Reading a nanobody interface with holo-[acyl-carrier-protein] synthase

The target is holo-[acyl-carrier-protein] synthase from Bacteroidota, an enzyme that attaches the phosphopantetheine arm to acyl carrier protein. The site combines a helix and the loop after it with nearby strands and a loop between them.

Target sequence: MIIGIGCDIVDHKISESLEWDSKPHTINRILSDEEMMLYDSHKTLNFIAGRFAAKEAILKCLGTGMQDGISLRQIQILKSEDGNPIVQLMGQAKQISDNMGVDAWHLSISHCASYSIAFAIAEKK

The starting binder is a 115-residue nanobody: QVQLQESGGGLVQAGGSLRLSCAVSGITFSGKTYYWYRQAPGKQRELVAIINNDDSTGYADSAKGRFTISRDNTKNTVYLQMDNLKPEDTAVYYCNARRRNGEYWGQGTQVTVSS

A model of the two together, with the target as the first chain:
Amino acid sequence: MIIGIGCDIVDHKISESLEWDSKPHTINRILSDEEMMLYDSHKTLNFIAGRFAAKEAILKCLGTGMQDGISLRQIQILKSEDGNPIVQLMGQAKQISDNMGVDAWHLSISHCASYSIAFAIAEKK
Amino acid sequence: QVQLQESGGGLVQAGGSLRLSCAVSGITFSGKTYYWYRQAPGKQRELVAIINNDDSTGYADSAKGRFTISRDNTKNTVYLQMDNLKPEDTAVYYCNARRRNGEYWGQGTQVTVSS
Repeated sequence: MIIGIGCDIVDHKISESLEWDSKPHTINRILSDEEMMLYDSHKTLNFIAGRFAAKEAILKCLGTGMQDGISLRQIQILKSEDGNPIVQLMGQAKQISDNMGVDAWHLSISHCASYSIAFAIAEKK
Repeated sequence: QVQLQESGGGLVQAGGSLRLSCAVSGITFSGKTYYWYRQAPGKQRELVAIINNDDSTGYADSAKGRFTISRDNTKNTVYLQMDNLKPEDTAVYYCNARRRNGEYWGQGTQVTVSS
């Protein structure tokens, strides 16, 4: 049973003007420590923009905007053995997801030259 | 039936080196992403190194310049070469693989670095 669907688009011009890929404070508000290690292997703006789009799509699945106590670092996007994105929620984000009965996450991220897009599905099996 | 088995840990003096091995069975080995984690007594498990499916690598700040992750596709093995070891590197080291619906962990190998 699908509990929620979310998508988000990030314009690379906006992320470039905000210098997401060069400002440590900005990167650390978006990426968890484990995601930083993935980023270090492929330091591209697409990585950061794609993760931001994915985290926003996941928040939309949960039916919330940003709340006190929720940070983008709590929505961790790791790699499966085949390189596919894997959603791992922490802290308040995990608690909200569990309270809604979500037991599976599906995520796809895609890029073109100008944009990154993410689709997320929250599923209760 | 996926199995990860670490080896190569032990006792070493500060400044020394060890090579950890993670033998992988029950899945196709080539072209996969593998992780090395460690956990010191009383601390949370932390990610130390990544080898991606395209062979690119990433390291924790505490490991950069001293640790090297690699693989040998003919032996289905992931390695962690650890050089210039420090007492703070003392931990149980685990290798890890992820699927969309689960994780696989080895049993861990103890690394102890004496001053």

Numbering runs sequentially along each chain and follows no antibody scheme. None of these binders has been made or assayed, and all structures and outcomes are computed.

At the start, the binder's framework and CDR2 cover the helical side, from target Glu34 to His42, while CDR1 and CDR3 meet the stretch around target Lys79, Glu81 and Asp82. Each variant carries one binder mutation and is compared with the working design, the best up to that point.

What happens when lysine 32, in CDR1, is changed to glycine?

Prediction: The variant scores far below the working design and is set aside. Lys32 lies against target Glu81 and forms a salt bridge with Asp82, whereas the glycine variant cannot be placed reliably on the target. Losing both the charge and the side chain probably removes an anchor on this acidic loop.

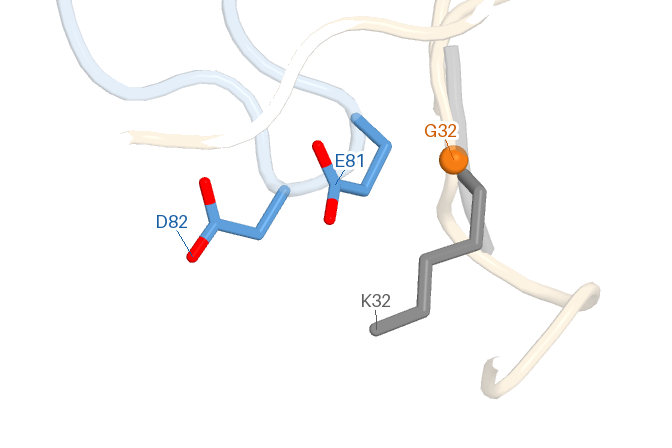
Lysine 32 to glycine beside target Glu81 and Asp82, with the old side chain in gray, the new one in orange and target residues in blue. The close-ups each come from a single predicted structure, whose polar contacts are dashed; the description keeps to bonds found in a majority of the models.

How does isoleucine 27 to serine, also in CDR1, fare?

Prediction: It scores about level, and Ile27 stays. Either residue only grazes target Glu81, which suggests that this position contributes little. Elsewhere, binder Arg98 gains contact with target Leu78, with no overall benefit.

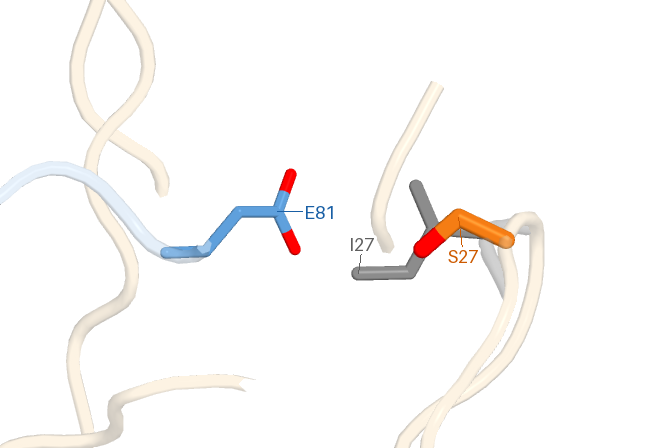
Isoleucine 27 to serine, shown with target Glu81.

What does tyrosine 35 to arginine do in CDR1?

Prediction: The mutation is computed to be strongly unfavorable and is dropped. Tyr35 hydrogen-bonds to the backbone of target Lys79; with arginine, no dependable binding geometry emerges. A rigid ring may hold the hydroxyl in place in a way that a flexible, charged chain cannot imitate.

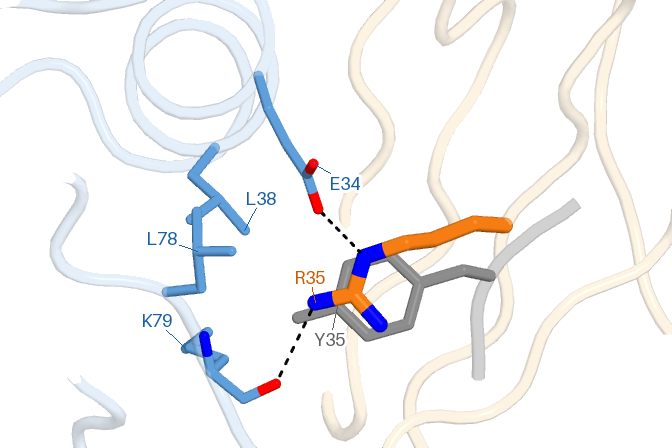
Tyrosine 35 to arginine among target Glu34, Leu38, Leu78 and Lys79.

In CDR2, what follows from asparagine 52 to tyrosine?

Prediction: This variant falls far below the working design, so Asn52 remains. Its small amide hydrogen-bonds to target Ser41 and Lys79, linking the two sides of the site. The tyrosine variant has no trustworthy modelled arrangement, plausibly because the ring is too bulky for that space.

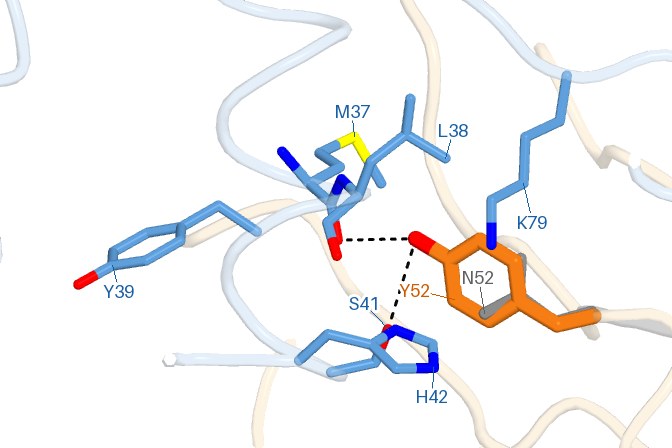
Asparagine 52 to tyrosine near target Leu38, Ser41, His42 and Lys79.

What is the effect of arginine 98 to lysine, in CDR3?

Prediction: It is computed to be favorable, and Lys98 enters the working design. The backbone hydrogen bond to target Glu81 survives, and lysine also rests against Leu78. Its slimmer chain may fit better while staying positive. The Leu78 contact is unlikely to be the whole explanation, since arginine makes it in the Ser27 variant without any gain.

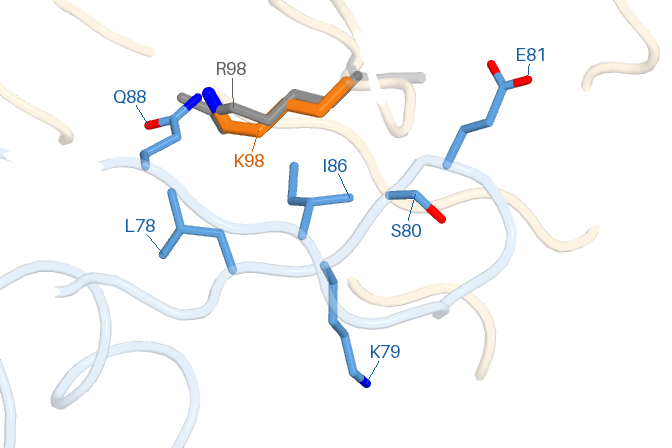
Arginine 98 to lysine with target Leu78, Glu81, Ile86 and Gln88.

Back in CDR1, how does isoleucine 27 to leucine compare?

Prediction: The change is computed to be essentially neutral and is not adopted. Leucine, like isoleucine and serine, just brushes target Glu81. Neither shape nor polarity seems to matter much at this edge of the interface.

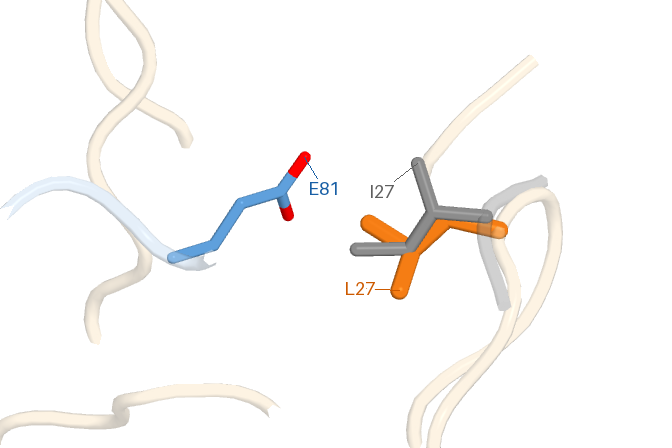
Isoleucine 27 to leucine, shown with target Glu81.

What comes of glycine 58 to threonine, in CDR2?

Prediction: The variant scores above the working design and replaces it. Glycine hardly reaches target Met37, but threonine hydrogen-bonds to its backbone and nestles against both Met37 and Ser41. A short side chain with a hydroxyl and a methyl appears well matched to this partly polar helix surface. Further off, binder Thr33 gains contact with target Lys79, and binder Glu103 hydrogen-bonds to target Gln88.

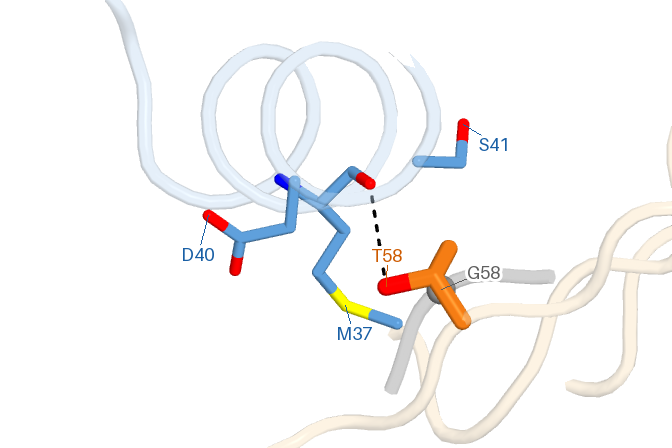
Glycine 58 to threonine beside target Met37, Asp40 and Ser41.

How does the interface respond to isoleucine 50 to valine, in CDR2?

Prediction: The mutation is computed to be unfavorable, and Ile50 is retained. Isoleucine covers target Met37 and Leu38, while valine, one carbon smaller, reaches only Leu38. The likely cost is a less complete fit over this hydrophobic patch.

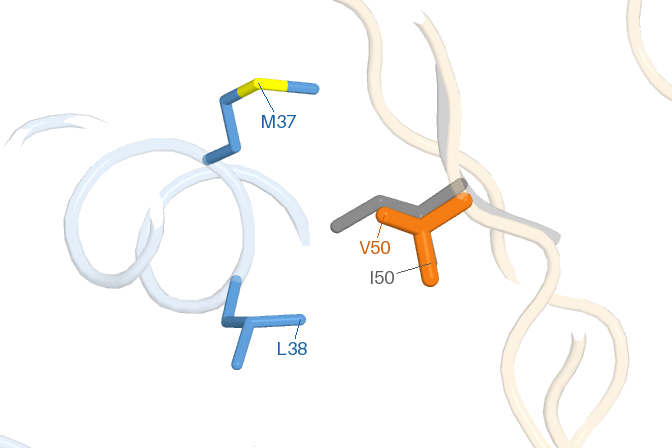
Isoleucine 50 to valine with target Met37 and Leu38.

What if lysine 98, in CDR3, is changed to methionine?

Prediction: The variant scores far below the working design, which keeps its lysine. Lys98 by now lies along target Leu78 and Ile86 and retains its backbone bond to Glu81. With methionine, the binder's placement becomes uncertain. Arginine and lysine both support a complex, so positive charge may matter here, although no salt bridge is seen to explain it.

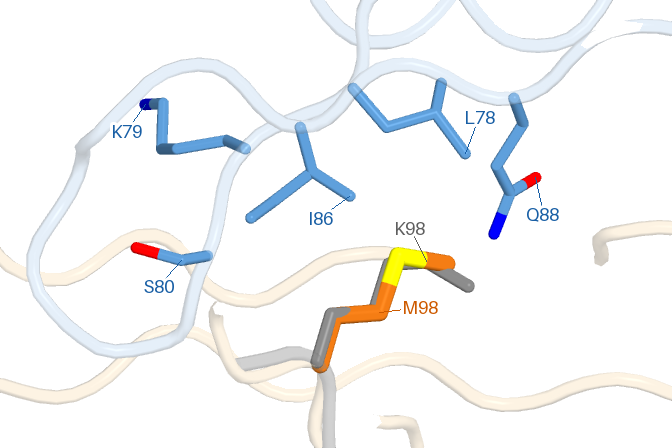
Lysine 98 to methionine among target Leu78, Ser80, Ile86 and Gln88.

Where does serine 56 to leucine, in CDR2, leave the design?

Prediction: It scores below the working design and is discarded. Ser56, hydrogen-bonded to target His42 at the start, now only skims Ser41 and His42. Leucine presses against His42, but binder Glu103 loses its bond to target Gln88. Extra bulk here may shift the binder enough to disturb other contacts.

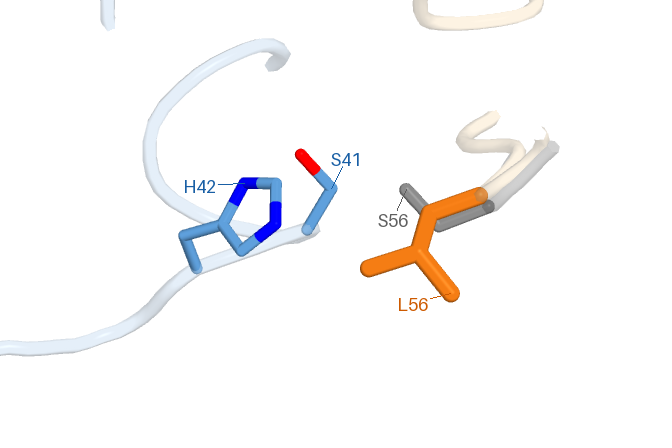
Serine 56 to leucine next to target Ser41 and His42.

What about threonine 58 to arginine, in CDR2?

Prediction: This is computed to be unfavorable, so Thr58 stays. Arginine still touches target Met37 but gives up the bond to its backbone and the contact with Ser41. Binder Asn52 also loses its bond to target Ser41, and binder Thr33 parts from target Lys79. Binder Asn101 gains contact with target Ala104 and a bond to the Trp105 backbone, which apparently cannot make up for threonine's close fit.

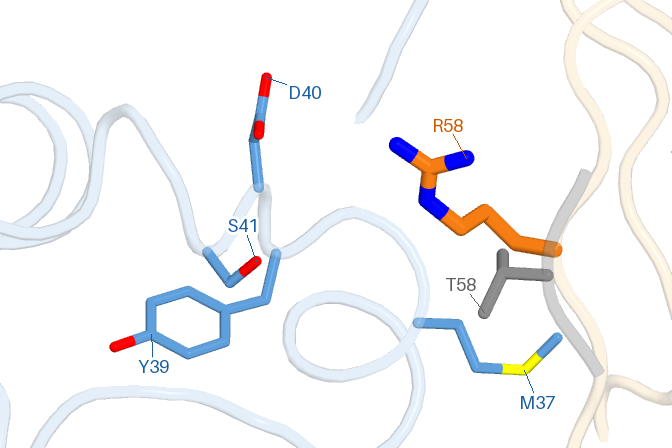
Threonine 58 to arginine beside target Met37, Asp40 and Ser41.

What results from aspartate 54 to glutamate, in CDR2?

Prediction: The variant lands far below the working design and is not kept. Asp54 hydrogen-bonds to target His42, while glutamate holds no lasting contact. Binder Asn52 loses its bonds to target Ser41 and Lys79, and binder Thr33 leaves Lys79. Since the charge is unchanged, the added length probably upsets the local geometry.

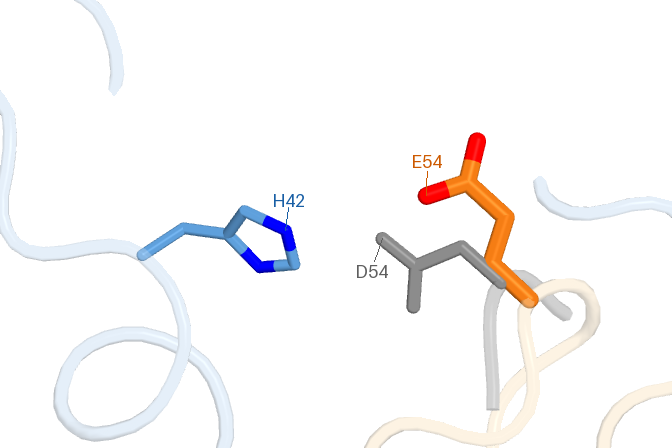
Aspartate 54 to glutamate, shown with target His42.

How does lysine 32 to leucine play out in CDR1?

Prediction: It is computed to be unfavorable, and Lys32 remains. Leucine keeps the contact with target Glu81 but cannot form the salt bridge to Asp82. Binder Thr33 loses contact with Glu81, and its backbone bond to that residue goes, as does that of binder Lys98. Binder Gly31 and Asn53 engage Asp82 instead. Together with the larger drop for glycine, this suggests that both the carbon chain and the charge of lysine contribute.

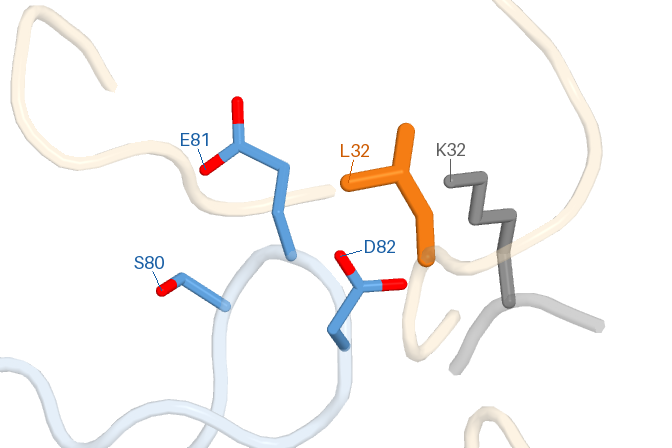
Lysine 32 to leucine with target Ser80, Glu81 and Asp82.

What does aspartate 54 to threonine do in CDR2?

Prediction: The mutation is computed to be strongly unfavorable and is left behind. Threonine loses the bond to target His42 and finds no stable partner. Again, binder Asn52 lets go of target Ser41 and Lys79, and binder Thr33 of Lys79. Binder Asn53 bonds to the target Asp82 backbone and binder Asn101 meets target Ala104, without rescuing the variant. Being short and polar seems insufficient here.

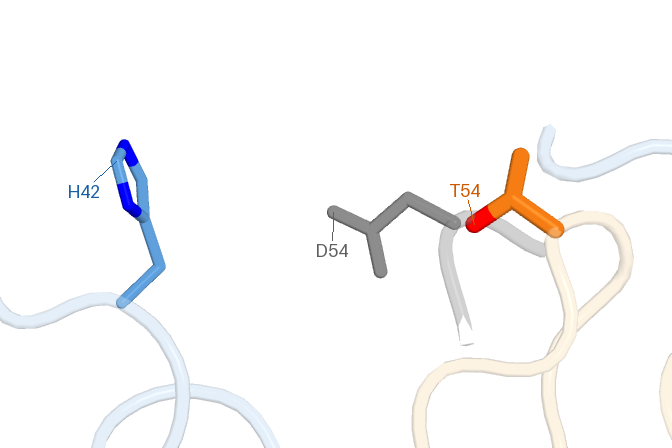
Aspartate 54 to threonine, shown with target His42.

How does serine 56 to isoleucine, in CDR2, compare?

Prediction: It scores below the working design, and serine is kept. Isoleucine sits against target Ser41 and His42, which serine scarcely reaches, and no other contact is lost. The contacts do not explain the decline, though hydrophobic bulk may suit this polar spot poorly.

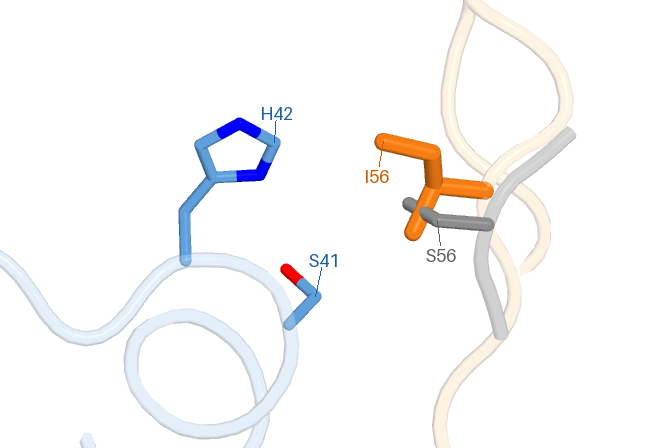
Serine 56 to isoleucine next to target Ser41 and His42.

What happens with aspartate 54 to tyrosine, in CDR2?

Prediction: The variant scores far below the working design, so Asp54 stays. Tyrosine forms no persistent contact in place of the bond to target His42, and the same links from binder Asn52 and Thr33 disappear. That shared pattern across glutamate, threonine and tyrosine suggests that a short carboxylate at His42 also steadies the neighboring contacts.

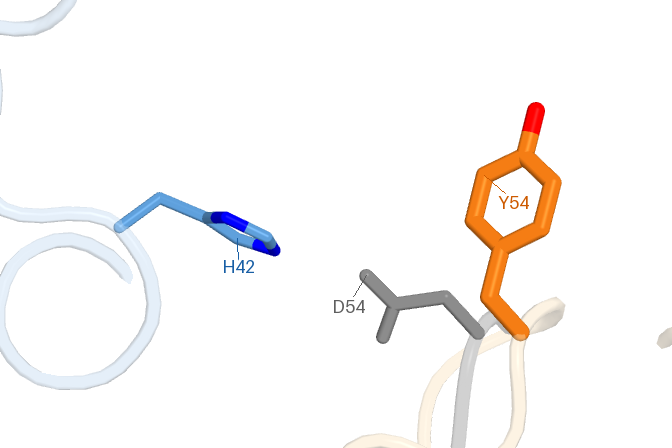
Aspartate 54 to tyrosine, shown with target His42.

What is the effect of serine 56 to glutamine, in CDR2?

Prediction: It is computed to be unfavorable and is not carried forward. Where serine makes only glancing contact, glutamine leans on target His42 and hydrogen-bonds to it, but binder Thr33 loses touch with target Lys79. Polar and hydrophobic replacements both fall short, so size is the more likely common cause.

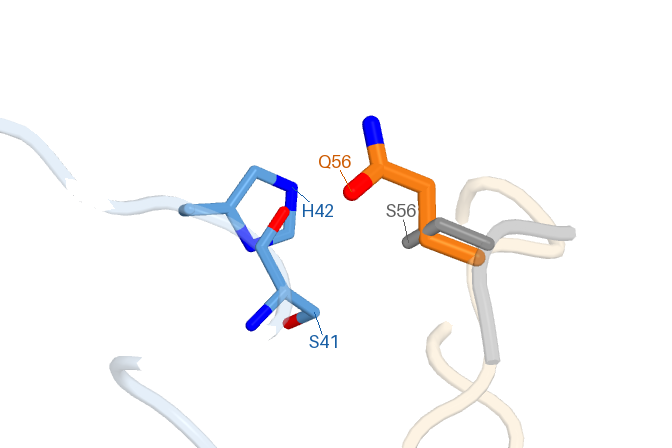
Serine 56 to glutamine next to target Ser41 and His42.

In CDR1, what comes of threonine 33 to valine?

Prediction: The mutation is computed to be favorable, and Val33 joins the working design. Both residues lie against target Lys79 and Glu81 and make a backbone hydrogen bond to Glu81, so the contacts alone do not account for the gain. Replacing the hydroxyl with a methyl may better suit the carbon portions of those long target side chains.

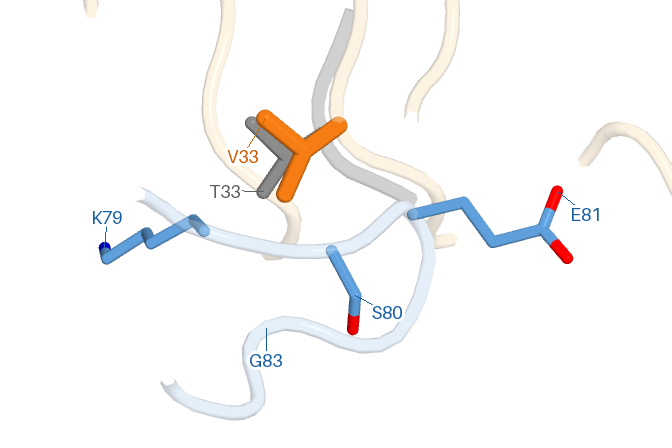
Threonine 33 to valine among target Lys79, Ser80, Glu81 and Gly83.

How does asparagine 53 to glutamate, in CDR2, fare?

Prediction: The variant scores above the working design and takes its place. Asparagine only brushes target Lys79, Asp82 and Gly83, whereas glutamate forms a salt bridge with Lys79. The added reach and negative charge probably explain the gain. The bond from binder Asp54 to target His42 also shows up again and may contribute.

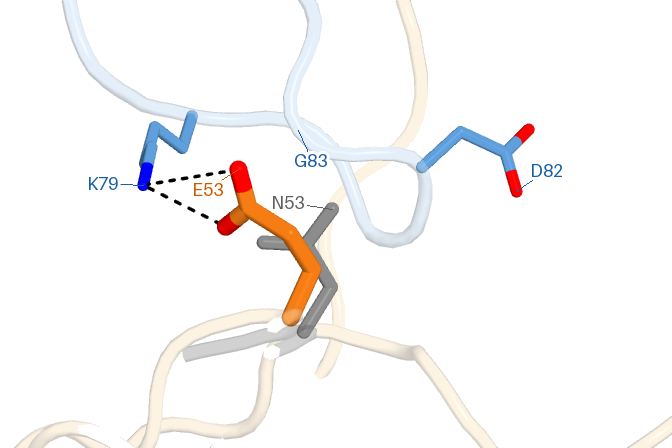
Asparagine 53 to glutamate near target Lys79, Asp82 and Gly83.

The best design overall combines arginine 98 to lysine, glycine 58 to threonine, threonine 33 to valine and asparagine 53 to glutamate. It scores far above the starting nanobody, and its interface is predicted with confidence.

Final sequence: QVQLQESGGGLVQAGGSLRLSCAVSGITFSGKVYYWYRQAPGKQRELVAIINEDDSTTYADSAKGRFTISRDNTKNTVYLQMDNLKPEDTAVYYCNAKRRNGEYWGQGTQVTVSS

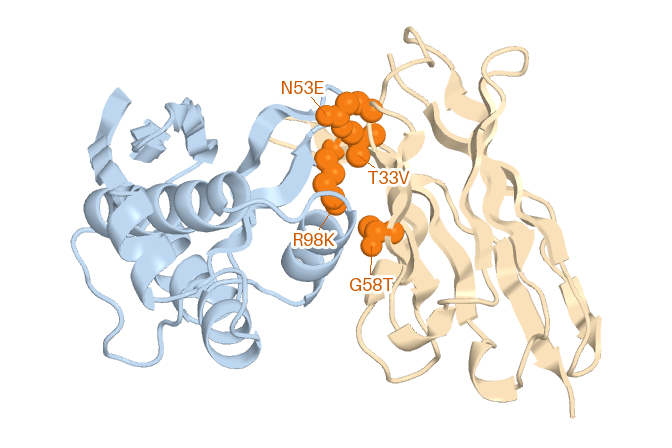
The whole final complex, with the target in pale blue, the binder in pale orange and the side chains that differ from the start as orange spheres.

On the helical side of this target, the predictions favor a close fit from the binder: hydrophobic Ile50 across target Met37 and Leu38, compact Thr58 bonded to the Met37 backbone, the small amide of Asn52 between target Ser41 and Lys79, and the short carboxylate of Asp54 at target His42. Binder Tyr37, Leu47 and Ala60 add framework contacts with target Glu34 and Met37, though none is varied.

On the strand and loop side, they favor complementary charges and preserved backbone bonds. Binder Lys32 pairs with target Asp82, binder Glu53 with target Lys79, and the unvaried binder Arg99 with target Glu81. Binder Tyr35 holds the Lys79 backbone, while nonpolar Val33 and slender, positive Lys98 hold that of Glu81. Binder Arg100, Asn101 and Glu103, also unvaried, extend the interface to target His106, Ala104, Trp105 and Gln88.

The predictions argue against removing the binder's positive charge at 32 or 98, replacing Tyr35 or Asp54, shortening Ile50, and placing large side chains at 52, 56 or 58. Position 27 appears tolerant, and an added contact is expected to help only when the surrounding fit is preserved.